Side-chain swaps in a minibinder against a Microviridae nonstructural protein

The target was a nonstructural protein from unclassified Microviridae.

Target sequence: MKLDMYAVQDAAVGAYNRPMFFRSRAEAVRSFSDACRSPEAGFSAHAVDYSFWCVGWFDDSTGVVSAIDPERVCGAKDFVLPEIVPSK

Starting binder: SEEARRAIEELLELIYSIQDDLEGAERRARELARLMPSFSPEEREQFERLYSLLRSLARMARAR

Structure prediction before any mutation:
Amino acid sequence: MKLDMYAVQDAAVGAYNRPMFFRSRAEAVRSFSDACRSPEAGFSAHAVDYSFWCVGWFDDSTGVVSAIDPERVCGAKDFVLPEIVPSK
Amino acid sequence: SEEARRAIEELLELIYSIQDDLEGAERRARELARLMPSFSPEEREQFERLYSLLRSLARMARAR
């Protein structure tokens, strides 16, 4: 089975965090989105500077890691709801 | 606007659950896209990025 590898890039630094593994891109996006909204996840008030990239996959049947040129999937600001007067 | 916020929230929920019903998520996303002319330019840009993301997820899911 292929486990997709994703990393968060801090655009201000240009560095990627340690890769995370997911079985689907939808699960990966959900996890990134949850992290962007949670102060405990360490993204803080600068969440709009982070982006999410697919960097490869890991085949758990062979142990082989395959890298790709990083593919931008989404940005943290994509999950920040528009400003409106009413809050949640 | 309140309408734009609700549309973006629903699009996010479609993205999160797209594996359950790819065609349904795509169809609903297209319905929501009809509201974009009433959004501000910033709201439209955000919606379009998420809409593109949803279509990318659907393509990946079909390829698997």

All structures and outcomes described here were predicted by computation, and none was measured in the laboratory.

The first mutant, Q19H/L57P, was predicted to impair binding. In the starting binder, Gln19 of helix 1 hydrogen-bonded to target Ser24 and touched Ala26, while Leu57 of helix 3 rested on target Arg25 and Ala26. The mutant could not be placed reliably on the target. Proline may have disrupted helix 3, although the histidine could also have contributed. The starting design remained the baseline.

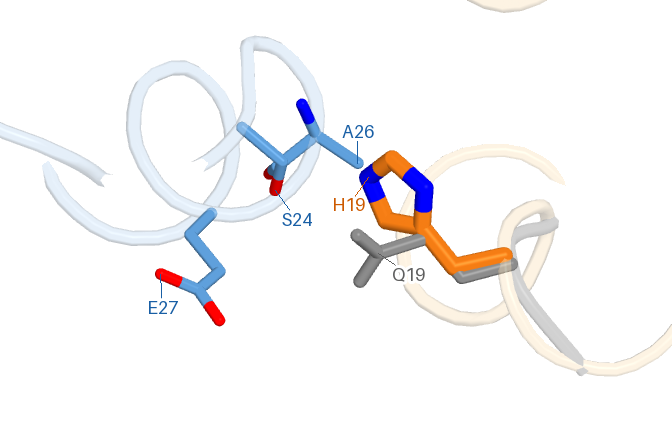
Q19H laid onto the earlier pose near target Ser24, Ala26 and Glu27, with the old side chain gray, the new one orange and target residues blue. Dashes in these pictures mark polar contacts in a single prediction; a bond that most other predictions lack is treated as absent in the text.

Y16Q/A61E was predicted to improve binding and became the baseline. Tyr16 of helix 1 had leaned on target Arg30 and Ser33, hydrogen-bonding to the serine. Glutamine kept that bond and added others to target Asp34 and, through backbone, Arg30. In helix 3, Glu61 reached target Ala26, where alanine had made no lasting contact. Either the better polar pairing or the longer reach could have helped.

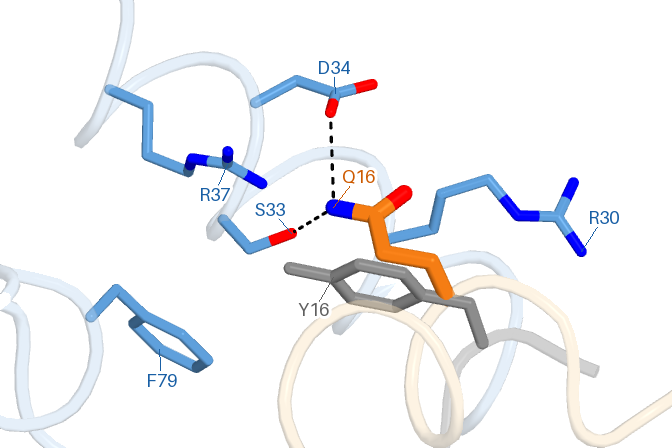
Y16Q with target Arg30, Ser33, Asp34, Arg37 and Phe79.

Predicted binding improved again with Q16R/Q46H, and both swaps were kept. Binder Arg16 retained the bond to target Ser33 and formed a salt bridge with Asp34, though it lay near the target's positive Arg37. In helix 3, Gln46 had bonded to the backbone of target Asp78 and Val80. Histidine kept only the Asp78 bond but also packed against that residue. This mutant alone could not separate the two effects.

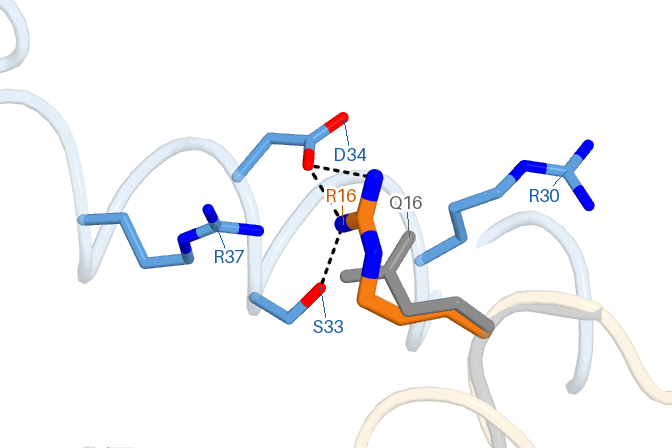
Q16R among target Arg30, Ser33, Asp34 and Arg37.

I18M/R49P was predicted to impair binding severely and was discarded. Met18 of helix 1 made fuller contact with target Ala26 than isoleucine had. In helix 3, Pro49 lost arginine's salt bridge to target Asp78 and offered no steady contact in return. That loss, together with proline's inability to donate a helical hydrogen bond, was a plausible cause, although neither swap was tested alone.

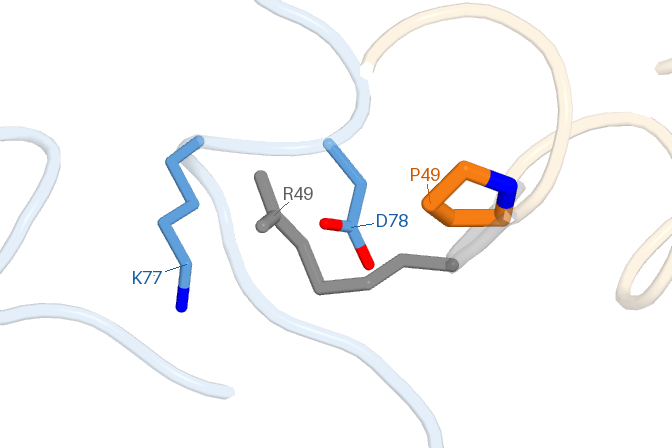
R49P beside target Lys77 and Asp78.

With L53G/E61K, predicted binding was greatly impaired, so the baseline stood. Leu53 of helix 3 had covered target Val29 and Cys74, and binder Glu61 had touched target Ala26 and hydrogen-bonded to Ser24. No dependable model of the mutant complex emerged. Glycine removed a hydrophobic side chain and probably loosened the helix, while lysine reversed a charge, and either might have been damaging.

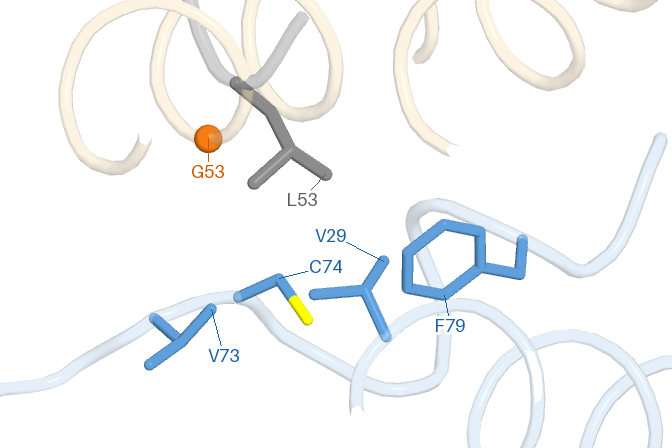
L53G with target Val29, Val73, Cys74 and Phe79.

The single swap L12I was predicted to improve binding and was carried forward. Both isomers lay against target Phe79 from helix 1, a natural pairing of aliphatic and aromatic groups. Binder Arg5 and Ile8 no longer packed against target Pro82, so the contacts did not explain the gain.

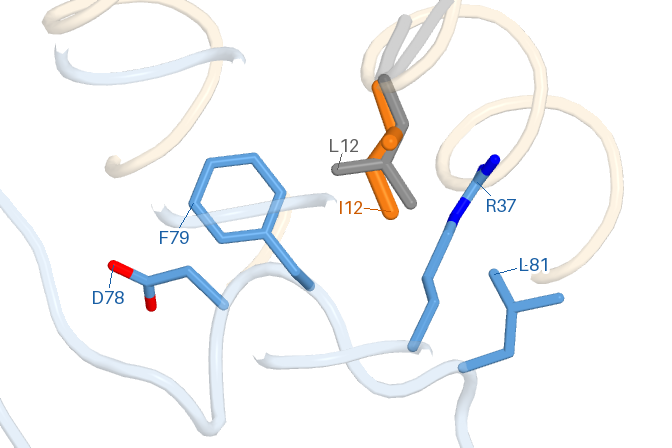
L12I near target Arg37, Asp78, Phe79 and Leu81.

R16Q left predicted binding about the same, and arginine was retained. Glutamine hydrogen-bonded to target Ser33, Asp34 and Arg37, perhaps offsetting the loss of salt bridges from binder Arg16 to target Asp34 and from binder Glu13 to target Arg37. The tie suggested that the earlier gain from Q16R/Q46H owed more to His46.

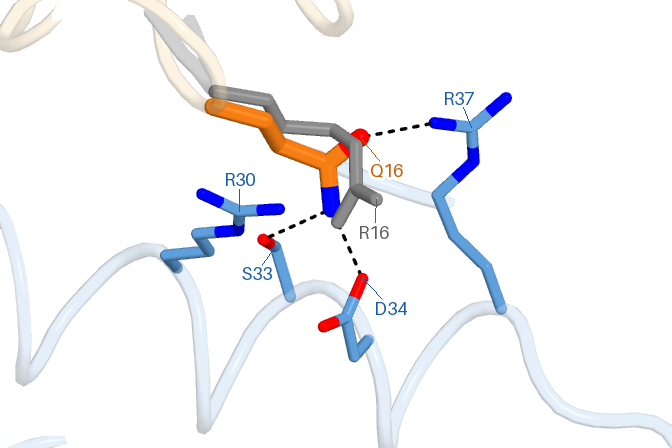
R16Q with target Arg30, Ser33, Asp34 and Arg37.

E9R also made little difference to predicted binding and was not adopted. Glutamate and arginine at this helix 1 position both touched target Leu81. The contact probably relied on the methylene groups they share, leaving charge unimportant.

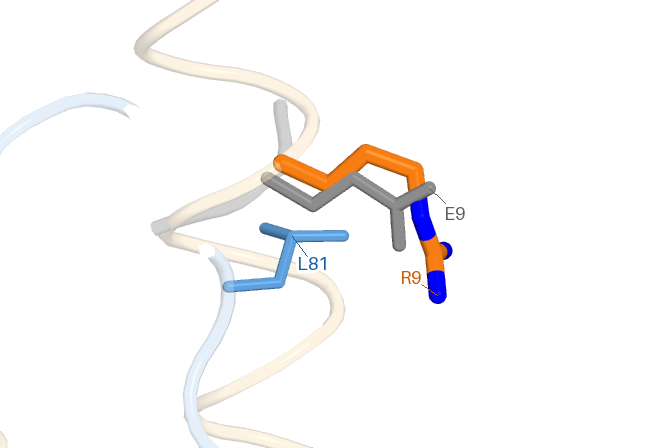
E9R next to target Leu81.

The mutant R16Y/Q19E was predicted to impair binding sharply and was set aside. Binder Tyr16 bonded to target Ser33 but could not replace the salt bridge to Asp34, and the bridge from binder Glu13 to target Arg37 also disappeared. Binder Glu19 kept glutamine's contacts with target Ser24 and Ala26, yet brought a negative charge near the target's Glu27. Lost charge pairing, new repulsion or both may have been responsible.

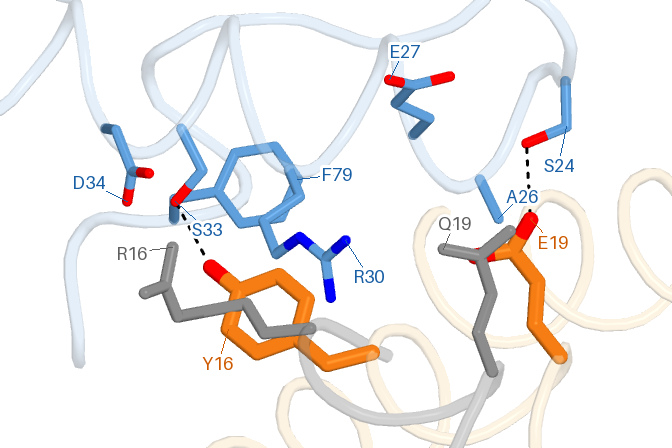
R16Y/Q19E with target residues including Ser24, Ala26, Glu27, Arg30, Ser33 and Asp34.

I12E impaired predicted binding, and isoleucine stayed. The glutamate still met target Phe79, while binder His46 lost its packing against target Asp78. A carboxylate is costly to withdraw from water, which probably made it a poor partner for the nonpolar ring.

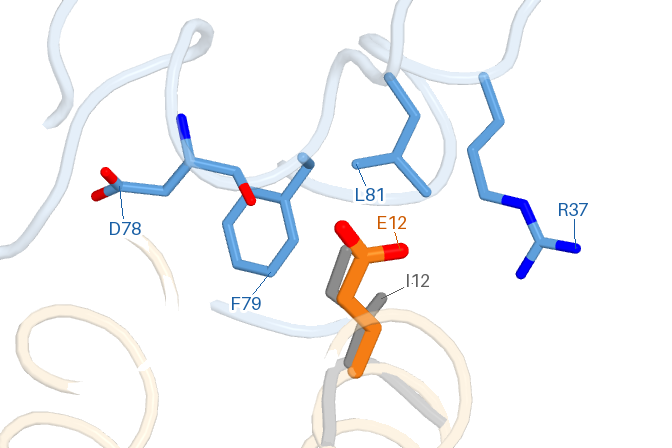
I12E near target Arg37, Asp78, Phe79 and Leu81.

Q19M was predicted to leave binding essentially unchanged, so the baseline held. Methionine gave up the hydrogen bond to target Ser24 but lay against Glu27 as well as Ala26. Either that bond was worth little or the extra packing made up for it.

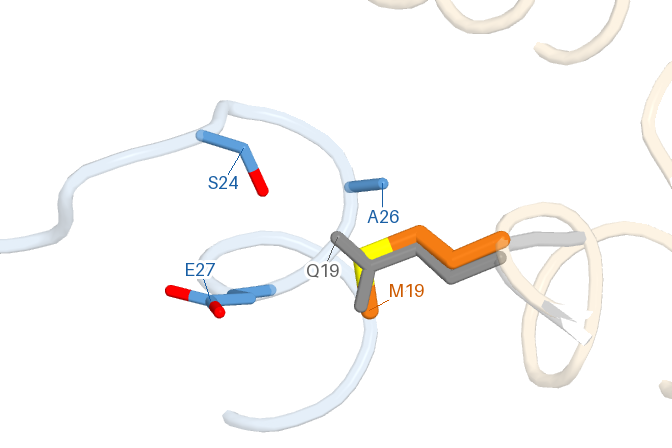
Q19M beside target Ser24, Ala26 and Glu27.

H46M was predicted to impair binding and was dropped. Methionine still touched target Asp78 and also reached Leu81, but it lost histidine's hydrogen bond to the Asp78 backbone. Here, added nonpolar contact apparently could not replace a polar one.

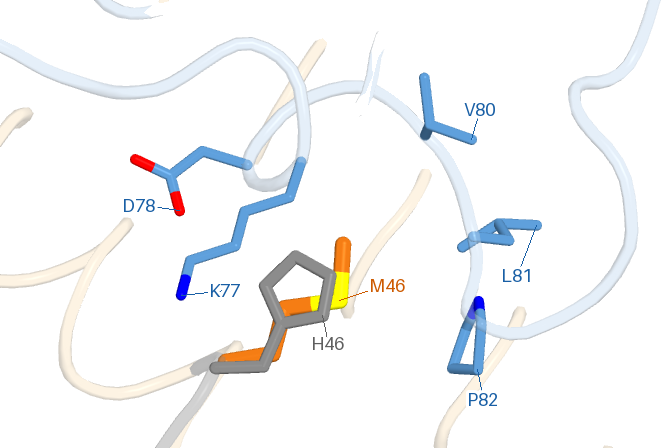
H46M with target Lys77, Asp78, Val80, Leu81 and Pro82.

At the binder's C-terminus, R64Y impaired predicted binding and was not kept. Tyrosine preserved arginine's contact with target Ser24 and added a hydrogen bond to the backbone of target Arg25. These contacts gave no clear reason for the decline.

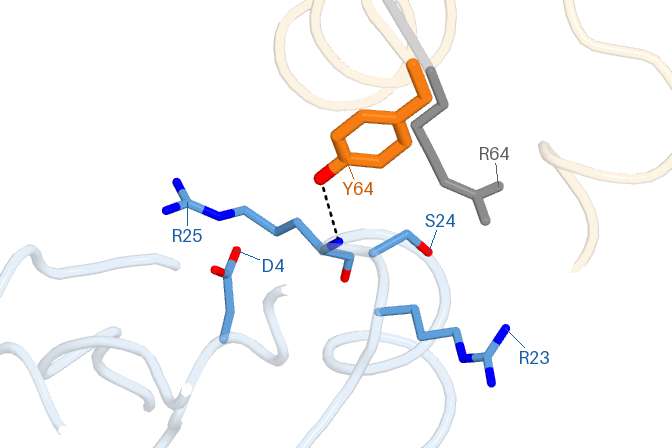
R64Y near target Asp4, Arg23, Ser24 and Arg25.

E61W was predicted to impair binding greatly, and glutamate was retained. Binder Glu61 had bonded to target Ser24 while resting on Ala26, whereas the tryptophan mutant had no trustworthy bound arrangement. The bulky indole may have been unable to fit where the slimmer, polar side chain had sat.

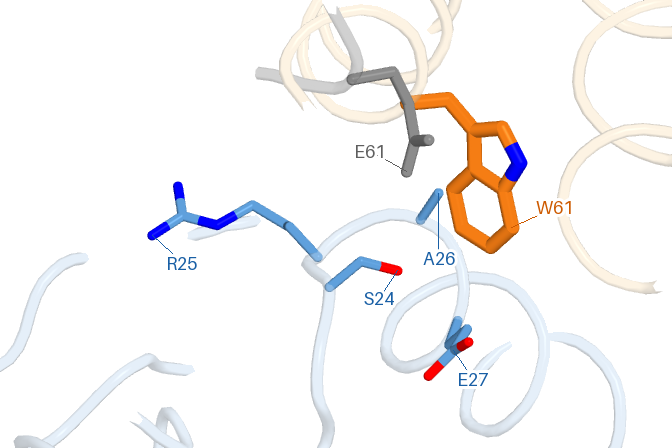
E61W laid onto the earlier pose, with target Ser24, Arg25, Ala26 and Glu27.

Predicted binding hardly changed with R5K, and the baseline stayed as it was. Near the start of helix 1, arginine had touched target Ile84, whereas lysine touched Glu83. Binder Ile8 also regained target Pro82. This target loop seemed to accommodate either long, basic side chain.

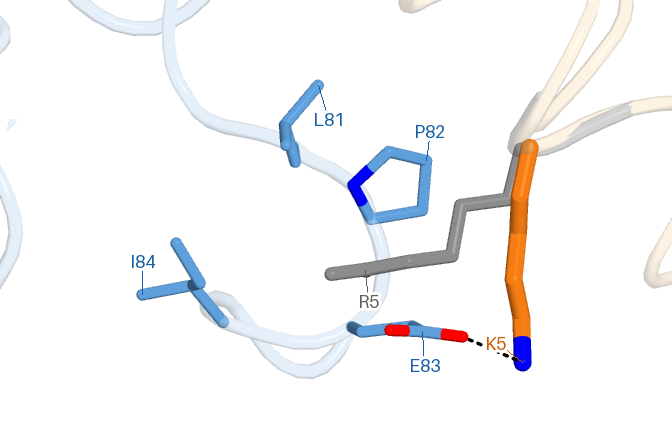
R5K alongside target Leu81, Pro82, Glu83 and Ile84.

S1G was predicted to improve binding and entered the baseline. Neither serine nor glycine at the binder's N-terminus made a persistent contact with the target, so the contacts left this gain unexplained.

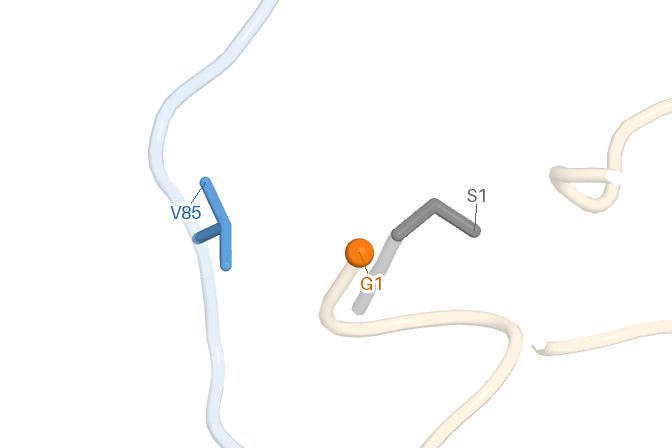
S1G with target Val85.

Repeated on this new baseline, R64Y was again predicted to impair binding and was rejected. This time tyrosine lost arginine's contact with target Ser24 and only grazed Arg23. Because the swap had also fared poorly with the Ser24 contact intact, that loss could not account for both results.

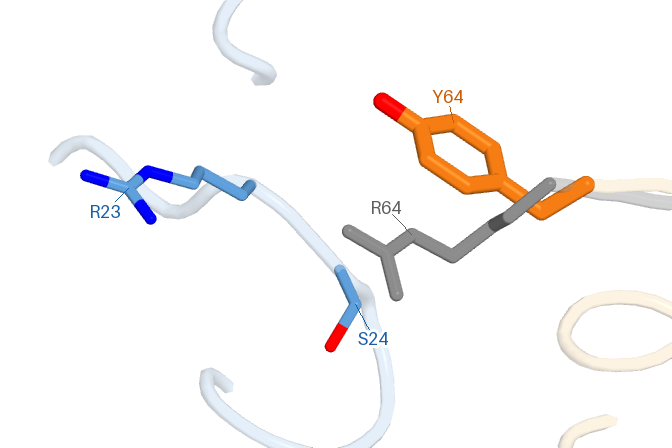
R64Y beside target Arg23 and Ser24.

The best design of the series differed from the start by S1G/L12I/Y16R/Q46H/A61E. It was predicted to bind far better, and its interface was modelled with confidence.

Final binder: GEEARRAIEELIELIRSIQDDLEGAERRARELARLMPSFSPEEREHFERLYSLLRSLARMERAR

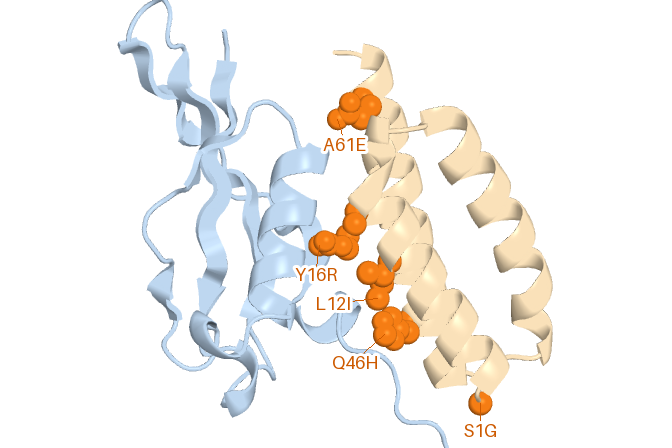
The whole final complex, with the target pale blue, the binder pale orange and side chains that differ from the start as orange spheres.

Overall, the predictions favored a binder that presented helices 1 and 3 to the target with nonpolar side chains at the center. Binder Ile12 met target Phe79 and outperformed both leucine and glutamate. Binder Leu53 covered target Val29 and Cys74, and binder Leu57 lay across target Arg25, Ala26 and Val29, with the binder's Leu50 and Met60 extending this surface. At the edge, binder Arg5, Ile8 and Glu9 met the target loop from Leu81 to Ile84, where lysine at position 5 or arginine at position 9 served about equally well.

Around this center, the models favored polar partners. Binder position 16 suited arginine or glutamine, each able to engage target Ser33 and Asp34, and binder Glu13 paired with target Arg37. Target Asp78 took a backbone hydrogen bond from binder His46 and a salt bridge from binder Arg49. Near target Ser24 and Ala26, the preferred binder residues were glutamine or methionine at 19, glutamate at 61 and arginine at 64. Glycine was favored at position 1 for no evident structural reason.

The predictions argued against glutamate at binder position 12, methionine at 46, tryptophan at 61 and tyrosine at 64. With less certainty, because these swaps came only in pairs, they also discouraged proline or glycine within helix 3, lysine at 61, and tyrosine at 16 combined with glutamate at 19.